The target is a DUF5615 domain-containing protein from Acidobacteriota.

Target sequence: MRVFLDACIDPRVSEAFSDHEVRTAVELGWQRLKDNALVALLQDQFDVLVTADQGFEHQQNLKTLRFGLLILHVQRNKVEFYRPLFGQMQAAVAQVKPGEVIHIYGTSGAPGIMRRA

Starting nanobody, numbered sequentially along the chain: QVQLQESGGGLVQAGGSLRLSCAASGTTLSRNTNGWYRQAPGKEREFVATILSSGKIYYADSVKGRFTISRDNAKNTVYLQMNSLKPEDTAVYYCAVLDSRRPGYMYWGQGTQVTVSS

The two are predicted to dock like this:
């Protein structure tokens, strides 16, 4: 899978996806793109967008997306809050379909919760 | 091998214009996504403009209305017309291509310096 990590995600989260091709927004110079331009550039280049921006889901026509969306909900944007969720993130990337959204919720000291939309 | 060569940079006074060119070999620009990025000293490389294979165009807000990206398919060349230049536009400008044969991988040129004096 070709995985794109949005600028709002700690780039060390790429560790969860070692079996995939991972790119970050900063690596590509896309960190300040507006959502419409970002979506246009992601089409046909990536299979999954990983973000912490919940607004992305509600502002996009999901039916037109040719990639899956993984939204991470953590207390702080630090890799230690994502690491307990790496297993769920790996499972979600493997199964998310174009236009589909998977939410992963982190809680301190407890297993994460994965929810399809 | 994909190769990108930028040209047209230089020193220009504020309010002036420059036209950048990027000649490509080893890729067909009209079949791929191409664009311009820039990096000022001490800053991260940032998006300026892109033209998709469909011909759809996007600009960074900071350059919208002043810069125009275009492509000459016969010459396999992408251009950036920069008008109403400001000192804040001073940077190294890079041509870039996302080639569909290697999705998610960005090919970069060597860059051309643009310096806008007040």
């Amino acid at each position: 899978m070709r995985v794109f990590l949005d600028a709002c995600i700690d780039p060390r989260v790429s560790e969860a996806f070692s079996d995939h091709e991972v790119r970050t927004a900063v690596e590509l110079g896309w960190q300040r793109l507006k959502d419409n331009a970002l979506v246009a550039l992601l089409q046909d280049q990536f299979d999954v967008l990983v973000t912490a921006d919940q607004g992305f889901e509600h502002q996009q026509n999901l039916k037109t997306l040719r990639f899956g969306l993984l939204i991470l909900h953590v207390q702080r944007n630090k890799v230690e809050f994502y690491r307990p969720l790496f297993g769920q993130m790996q499972a979600a990337v493997a199964q998310v379909k174009p236009g589909e959204v998977i939410h992963i919720y982190g809680t301190s000291g407890a297993p994460g919760i994965m929810r399809r939309a | 091998q994909v190769q990108l060569q930028e040209s047209g940079g230089g020193l220009v006074q504020a309010g002036g214009s420059l036209r950048l060119s990027c000649a490509a070999s080893g890729t067909t620009l009209s079949r791929n996504t191409n664009g311009w990025y820039r990096q000022a000293p001490g800053k991260e490389r940032e998006f300026v403009a892109t033209i998709l294979s469909s011909g759809k165009i996007y600009y960074a807000d900071s350059v919208k209305g002043r810069f125009t990206i275009s492509r000459d398919n016969a010459k396999n060349t992408v251009y950036l017309q920069m008008n109403s230049l400001k000192p804040e536009d001073t940077a190294v400008y890079y041509c870039a291509v996302l080639d569909s044969r290697r999705p998610g991988y960005m090919y970069w040129g060597q860059g051309t310096q643009v310096t806008v004096s007040s």

All structures and effects described here are computed predictions, and real binding may differ.

The first variant carries R101→L in the nanobody's CDR3 loop, replacing an arginine that makes no steady contact with the target. Predicted affinity falls sharply, and the nanobody can no longer be placed on the target with confidence. The contacts offer no explanation, since the arginine had none to lose. The starting design remains the best design so far.

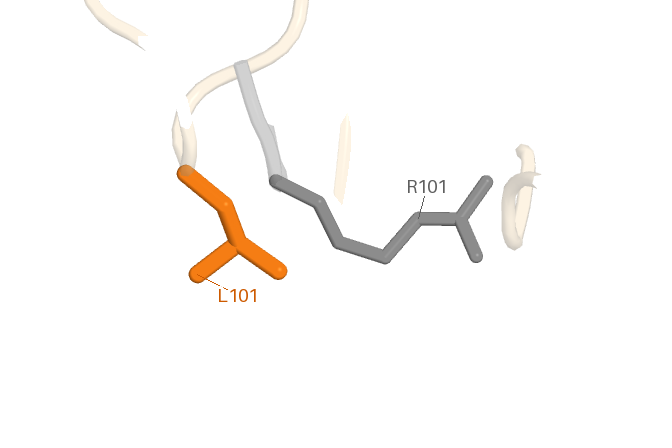
R101→L, with the old side chain in gray and the new in orange; target residues, blue in these close-ups, are too distant to appear here. These views use one predicted model apiece and draw its polar contacts as dashes; the description keeps to bonds found in a majority of the models.

G104→S adds a side chain to a CDR3 glycine whose backbone hydrogen-bonds to the target's R23 and Q45. The mutation is predicted to weaken binding greatly. No reliable complex emerges, perhaps because those bonds need the close approach or unusual backbone angles that glycine allows.

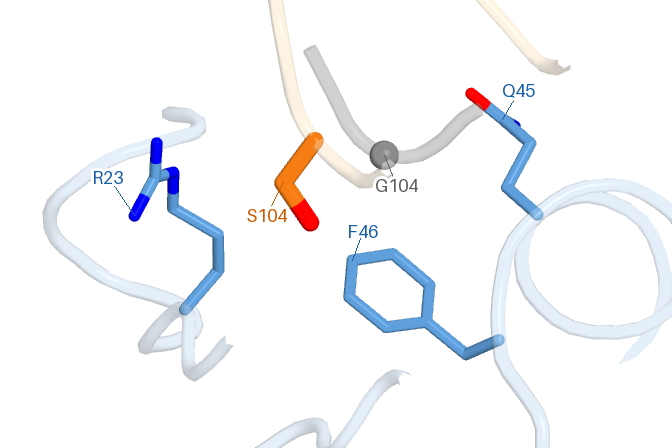
G104→S beside target residues R23, Q45 and F46.

R31→K/Y105→K puts lysines at a CDR1 position with no steady target contact and a CDR3 position that grazes the target's R23. Predicted affinity falls steeply, leaving the binding mode uncertain. K105 might be repelled by the positive charge of R23, though the two mutations cannot be judged separately.

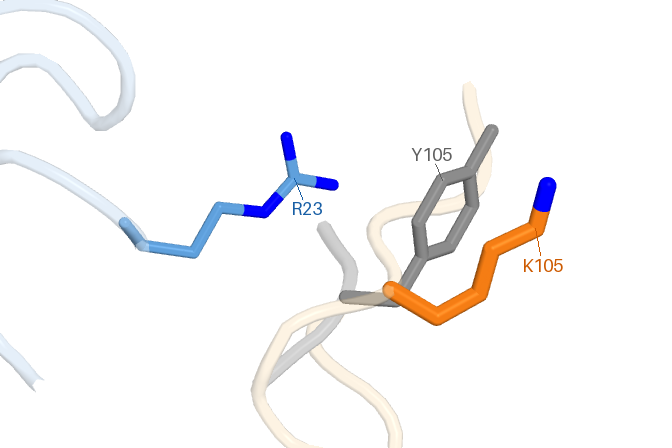
Y105→K next to the target's R23.

Y105→W changes only that tyrosine, which lightly touches the target's R23. Binding is predicted to weaken substantially, with no dependable fit between the proteins. Tryptophan's larger ring system may be too bulky to sit beside the strand carrying R23.

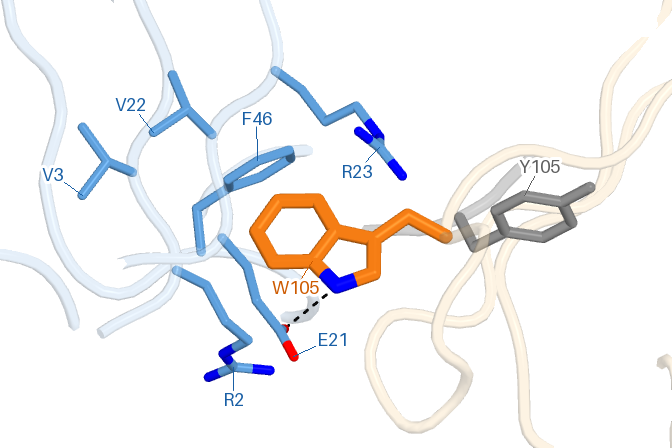
Y105→W among target residues including R2, E21, R23 and F46.

Y105→T/M106→Q alters the same tyrosine near the target's R23, along with a methionine that rests against the target's W30. Predicted affinity rises, making this the best design so far. T105 hydrogen-bonds to R23, while Q106 lies against the target's L28 and hydrogen-bonds to its backbone. The nanobody's W108 also gains contact with L28. These polar side chains probably suit a patch that offers hydrogen-bond partners, but neither can take the credit alone.

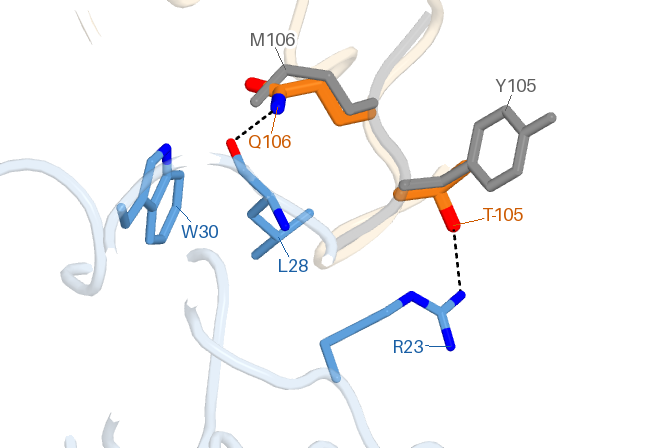
Y105→T/M106→Q with target residues R23, L28 and W30.

On that background, N34→P replaces a CDR1 asparagine that does not consistently touch the target. It is predicted to strengthen binding and is carried forward. The proline makes no steady contact either, so any benefit is presumably indirect. Its ring restricts the backbone and could help hold the nanobody in a suitable shape.

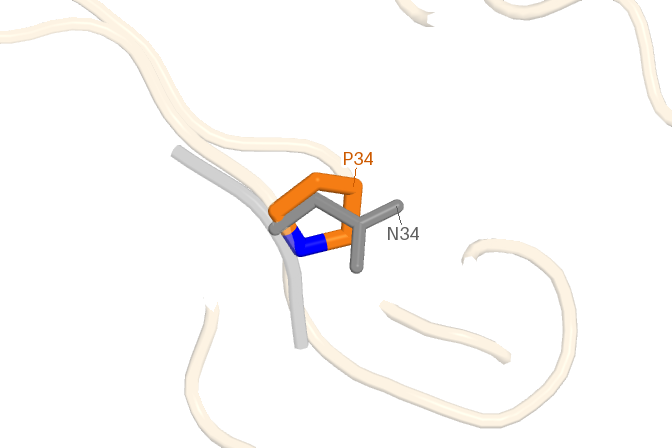
N34→P, with no target residue near enough to show.

L52→E/P103→T changes a CDR2 leucine that brushes the target's A40 and a CDR3 proline nestled against the target's R2 and Q45. The result is a large fall in predicted affinity and no convincing complex. Glutamate's charge may be unwelcome beside a nonpolar part of the target's helix, and losing proline may loosen CDR3.

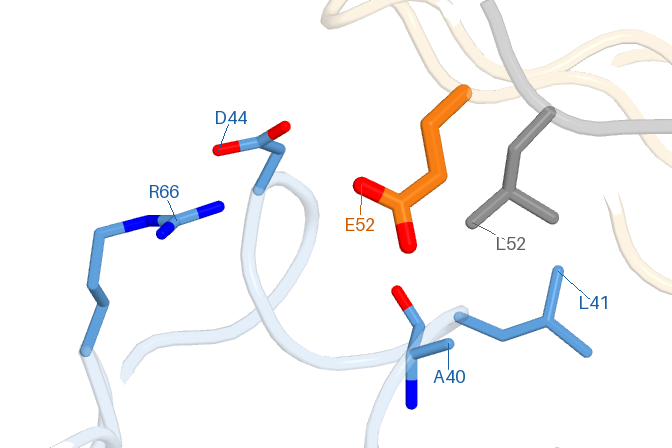
L52→E near target residues A40, L41, D44 and R66.

R102→L/G104→H/Q106→M lies entirely within CDR3. R102 has no steady partner, G104 hydrogen-bonds through its backbone to the target's R23 and Q45, and Q106 bonds to the backbone of the target's L28. Together the mutations are predicted to weaken binding severely, and the nanobody's position becomes uncertain. Histidine may crowd the glycine's site, while methionine cannot reproduce glutamine's side-chain hydrogen bond.

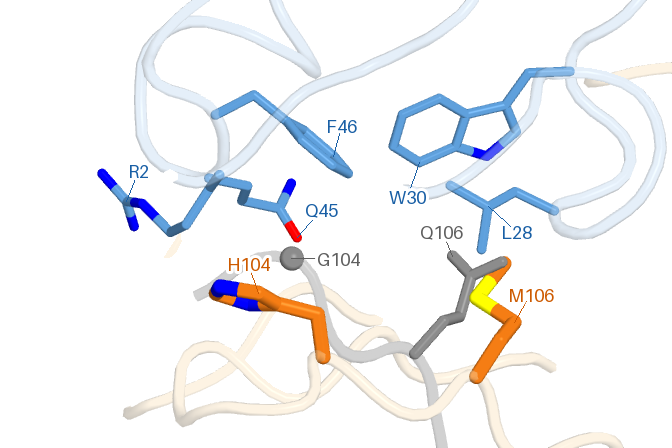
G104→H/Q106→M with the target's R2, L28, W30, Q45 and F46.

L52→I/L98→Y replaces two leucines, the first just reaching the target's A40 and the second, in CDR3, pressed against the target's W30 and Q45. Predicted affinity falls a long way, with no trustworthy bound structure. Tyrosine could be too large for the space beside W30, although the change at 52 may contribute.

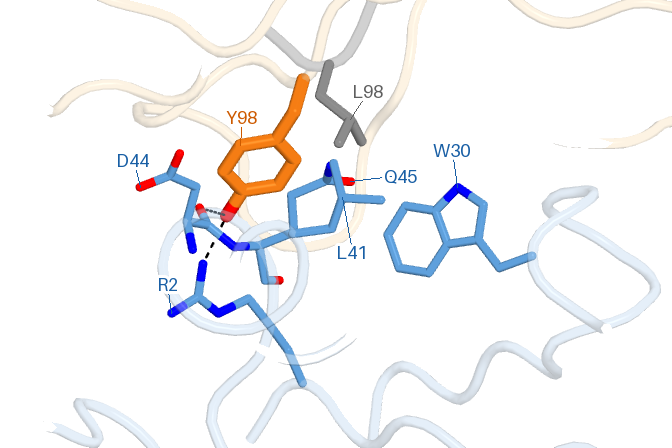
L98→Y with target residues R2, W30, L41, D44 and Q45.

T28→I/R101→E changes one residue in CDR1 and one in CDR3, neither in steady contact with the target. The pair is predicted to strengthen binding, and the variant becomes the best design so far. The new side chains also lack steady contacts, but the interface shifts elsewhere. The nanobody's D99 gains a backbone hydrogen bond to the target's Q45, and its E44 and Q106 settle against the target's V26 and L28, respectively. G104 in CDR3 loses its backbone-to-backbone bond with Q45 while keeping its other bonds. The charge reversal at 101 may adjust how the loop sits, but its effect is not isolated.

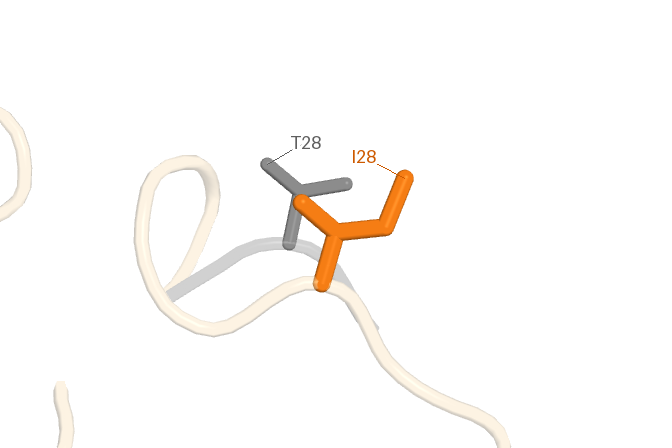
T28→I, with no target residue within drawing range.

Y58→I/D99→Y/P103→G alters three contacting residues. Y58 in CDR2 lies across the target's N36, A37 and A40, the backbone of D99 bonds to the target's Q45, and P103 meets the target's R2 and Q45. Predicted affinity falls markedly. I58 now touches A37 and L41 on the target, Y99 has no steady contact, and G103 only skims the target's R2, E21 and R23. Some contacts form elsewhere, but the nanobody's Y37 loses its packing against the target's W30, and G104 loses its bond to Q45. Removing a broad aromatic ring and a rigid proline may unsettle the wider interface.

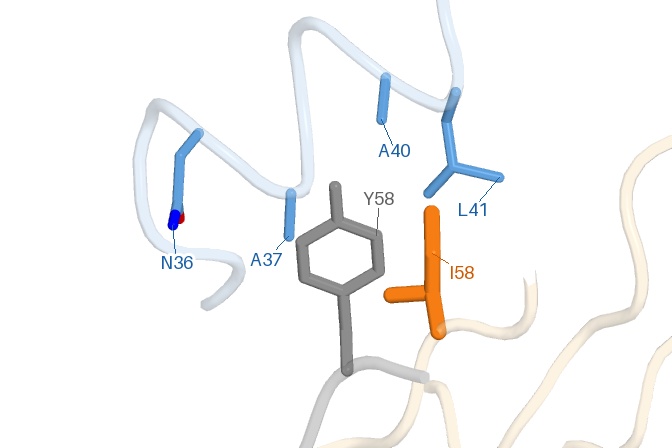
Y58→I beside the target's N36, A37, A40 and L41.

R31→I replaces a CDR1 arginine that has no lasting contact with the target. Predicted affinity is essentially unchanged, and the mutation is not kept. Isoleucine likewise finds no partner, and the nanobody's E44 loses its contact with the target's V26. Neither that contact nor the charge at 31 appears to matter much here.

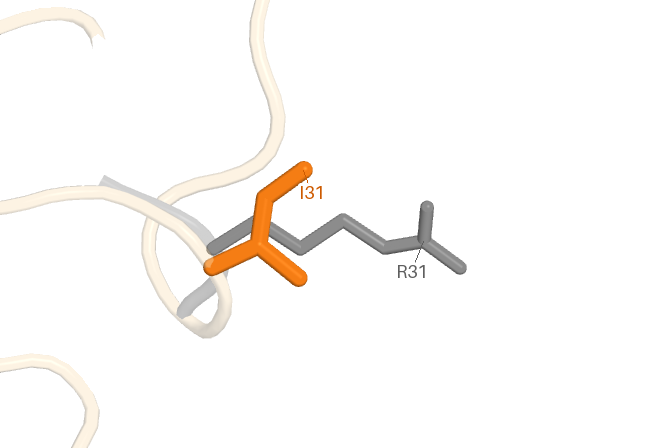
R31→I, too far from the target for any of its residues to appear.

S100→R/P103→L changes a CDR3 serine that grazes the target's Q45 and the proline lying against the target's R2 and Q45. This is predicted to weaken binding considerably. Both new residues keep the same partners, and the nanobody's Y58 loses contact with the target's N36. Such modest changes hardly explain the size of the fall, though proline may provide a loop shape that leucine cannot.

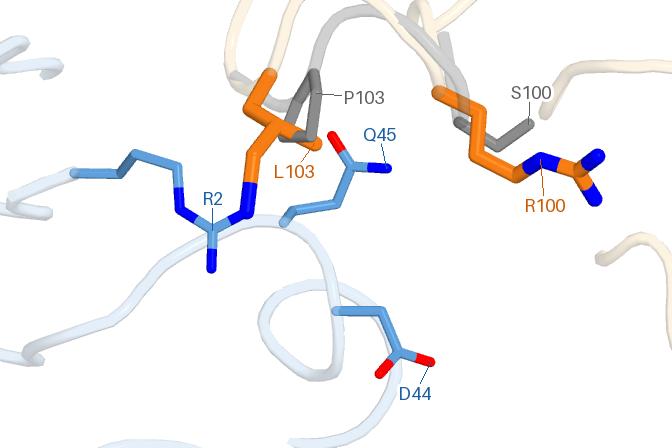
S100→R/P103→L with target residues R2, D44 and Q45.

T50→W/Y58→W/P103→Q spans CDR2 and CDR3. T50 lightly touches the target's L41, Y58 covers N36, A37 and A40 on the same helix, and P103 contacts the target's R2 and Q45. Predicted affinity falls heavily, and no clear binding mode remains. Two tryptophans may overfill the space along the helix, and the missing proline could add to the cost.

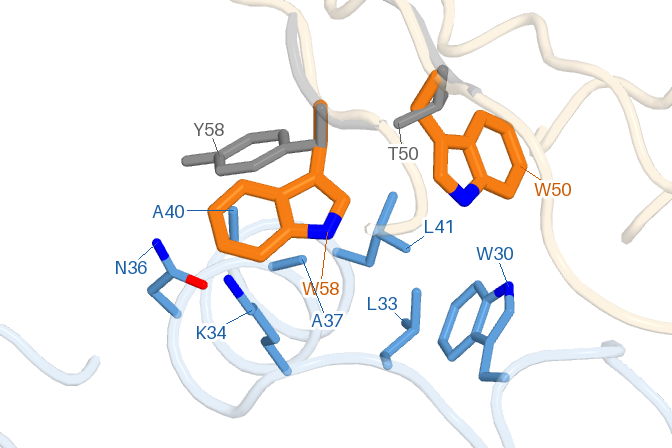
T50→W/Y58→W overlaid on the earlier design's pose, near target residues including W30, N36, A37, A40 and L41.

In L52→Q/L98→I/S100→G, the original L52 brushes the target's A40 and L41, L98 sits against its W30 and Q45, and S100 just reaches Q45. Binding is predicted to weaken sharply, with the complex left poorly defined. Isoleucine branches closer to the backbone than leucine and may fit badly at 98, but added polarity at 52 or flexibility at 100 could also be responsible.

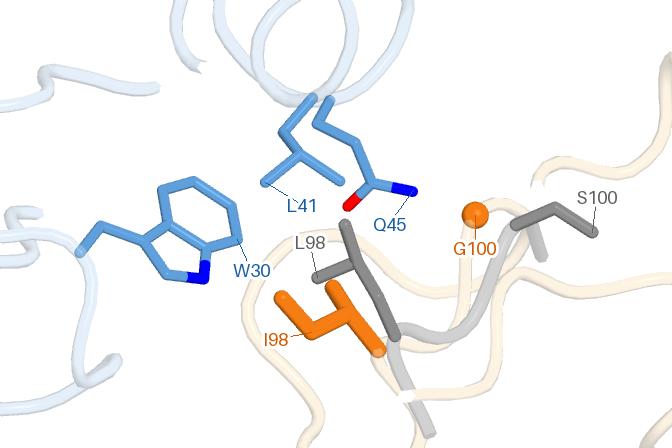
L98→I/S100→G superimposed on the earlier design's pose, with the target's W30, L41 and Q45.

I28→K puts a charge at a CDR1 position with no steady target contact. Predicted affinity stays about level, so the best design so far is unchanged. The lysine does not engage the target, which probably explains why it is tolerated. The contact between the nanobody's E44 and the target's V26 again disappears at little apparent cost.

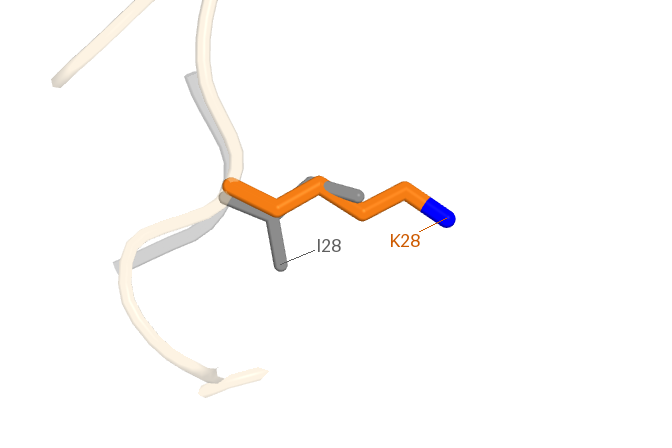
I28→K, with no target residue close enough to draw.

L52→F/Y58→W/G104→D enlarges three residues. L52 skims the target's A40 and L41, Y58 rests on its N36, A37 and A40, and the backbone of G104 bonds to its R23 and Q45. A steep fall in predicted affinity follows, and the nanobody has no reliable placement. Aspartate may disrupt the close fit of the glycine, while the larger aromatics may crowd the helix.

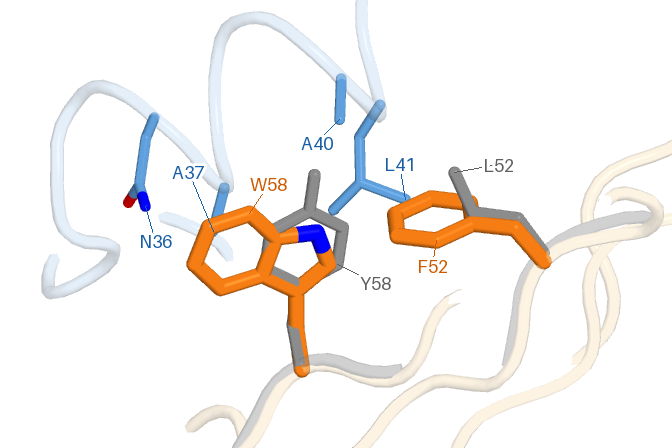
L52→F/Y58→W laid over the earlier design's pose, beside target residues N36, A37, A40 and L41.

I28→K/R31→I/K56→E combines two CDR1 mutations with one in CDR2, all at positions lacking steady target contacts. Predicted affinity rises, and all three are kept. None of the new residues engages the target directly, but the nanobody's L52 sits more firmly on the target's A40, while its E44 leaves the target's V26. Since I28→K and R31→I each did little alone, the gain probably comes from K56→E or from the combination, perhaps through a small shift in CDR2.

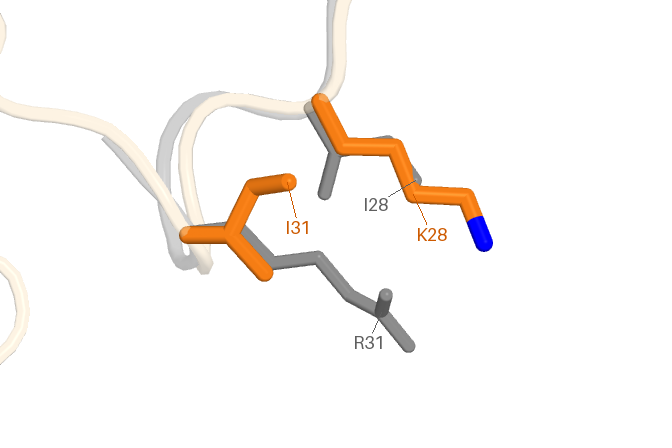
I28→K/R31→I, with no target residue near enough to appear.

L98→Y/G104→I replaces the leucine against the target's W30 and Q45 and the glycine whose backbone bonds to the target's R23 and Q45. The variant is predicted to weaken binding greatly and yields no dependable complex. Both mutations add bulk where CDR3 meets the target, and the likely reason is that there is little room to spare.

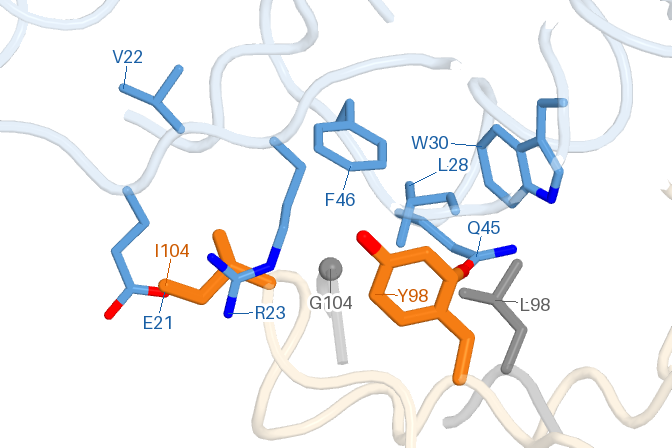
L98→Y/G104→I among target residues including R23, W30, Q45 and F46.

The best design overall carries T28→K/R31→I/N34→P/K56→E/R101→E/Y105→T/M106→Q relative to the start. Its predicted affinity is far higher than the starting nanobody's, and its interface is modelled with confidence.

Final sequence: QVQLQESGGGLVQAGGSLRLSCAASGTKLSINTPGWYRQAPGKEREFVATILSSGEIYYADSVKGRFTISRDNAKNTVYLQMNSLKPEDTAVYYCAVLDSERPGTQYWGQGTQVTVSS

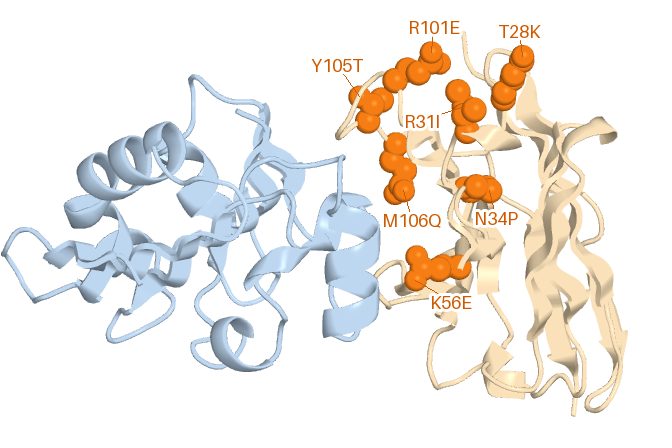
The final complex, with the target in pale blue, the nanobody in pale orange and the side chains that differ from the start as orange spheres.

The predictions favor a binder that holds the target's loop from G29 to K34 with its framework. The nanobody's aromatic Y37 lies against G29 and W30 and hydrogen-bonds to W30, while F47 rests on L33. Backbone hydrogen bonds link the nanobody's F47 and R45 to the target's G29 and Q31, and its acidic D61 forms a salt bridge with K34. These framework positions were never varied, so the case for them rests on contacts alone.

In CDR2, the favored side chains are leucine at 52 and tyrosine at 58, whose nonpolar surfaces cover the helix around the target's A37 and A40. In CDR3, the predictions favor leucine at 98 against the target's W30 and Q45, proline at 103 against its R2 and Q45, and glycine at 104 for backbone bonds to its R23 and Q45. The backbone of the nanobody's D99 adds a bond to Q45. A small polar threonine at 105 and a glutamine at 106 are favored as a pair, with Q106 and the nanobody's W108 both meeting the target's L28.

The clearest things to avoid are a side chain at 104, tryptophan at 105 and leucine at 101. Every variant that changes 52, 58, 98 or 103 also has much lower predicted affinity, although those mutations always come with others. Beyond the polar pair in CDR3, the predicted gains come from leaving the contacting residues intact and changing positions away from the interface, with proline at 34 and combinations that include glutamate at 56 or 101.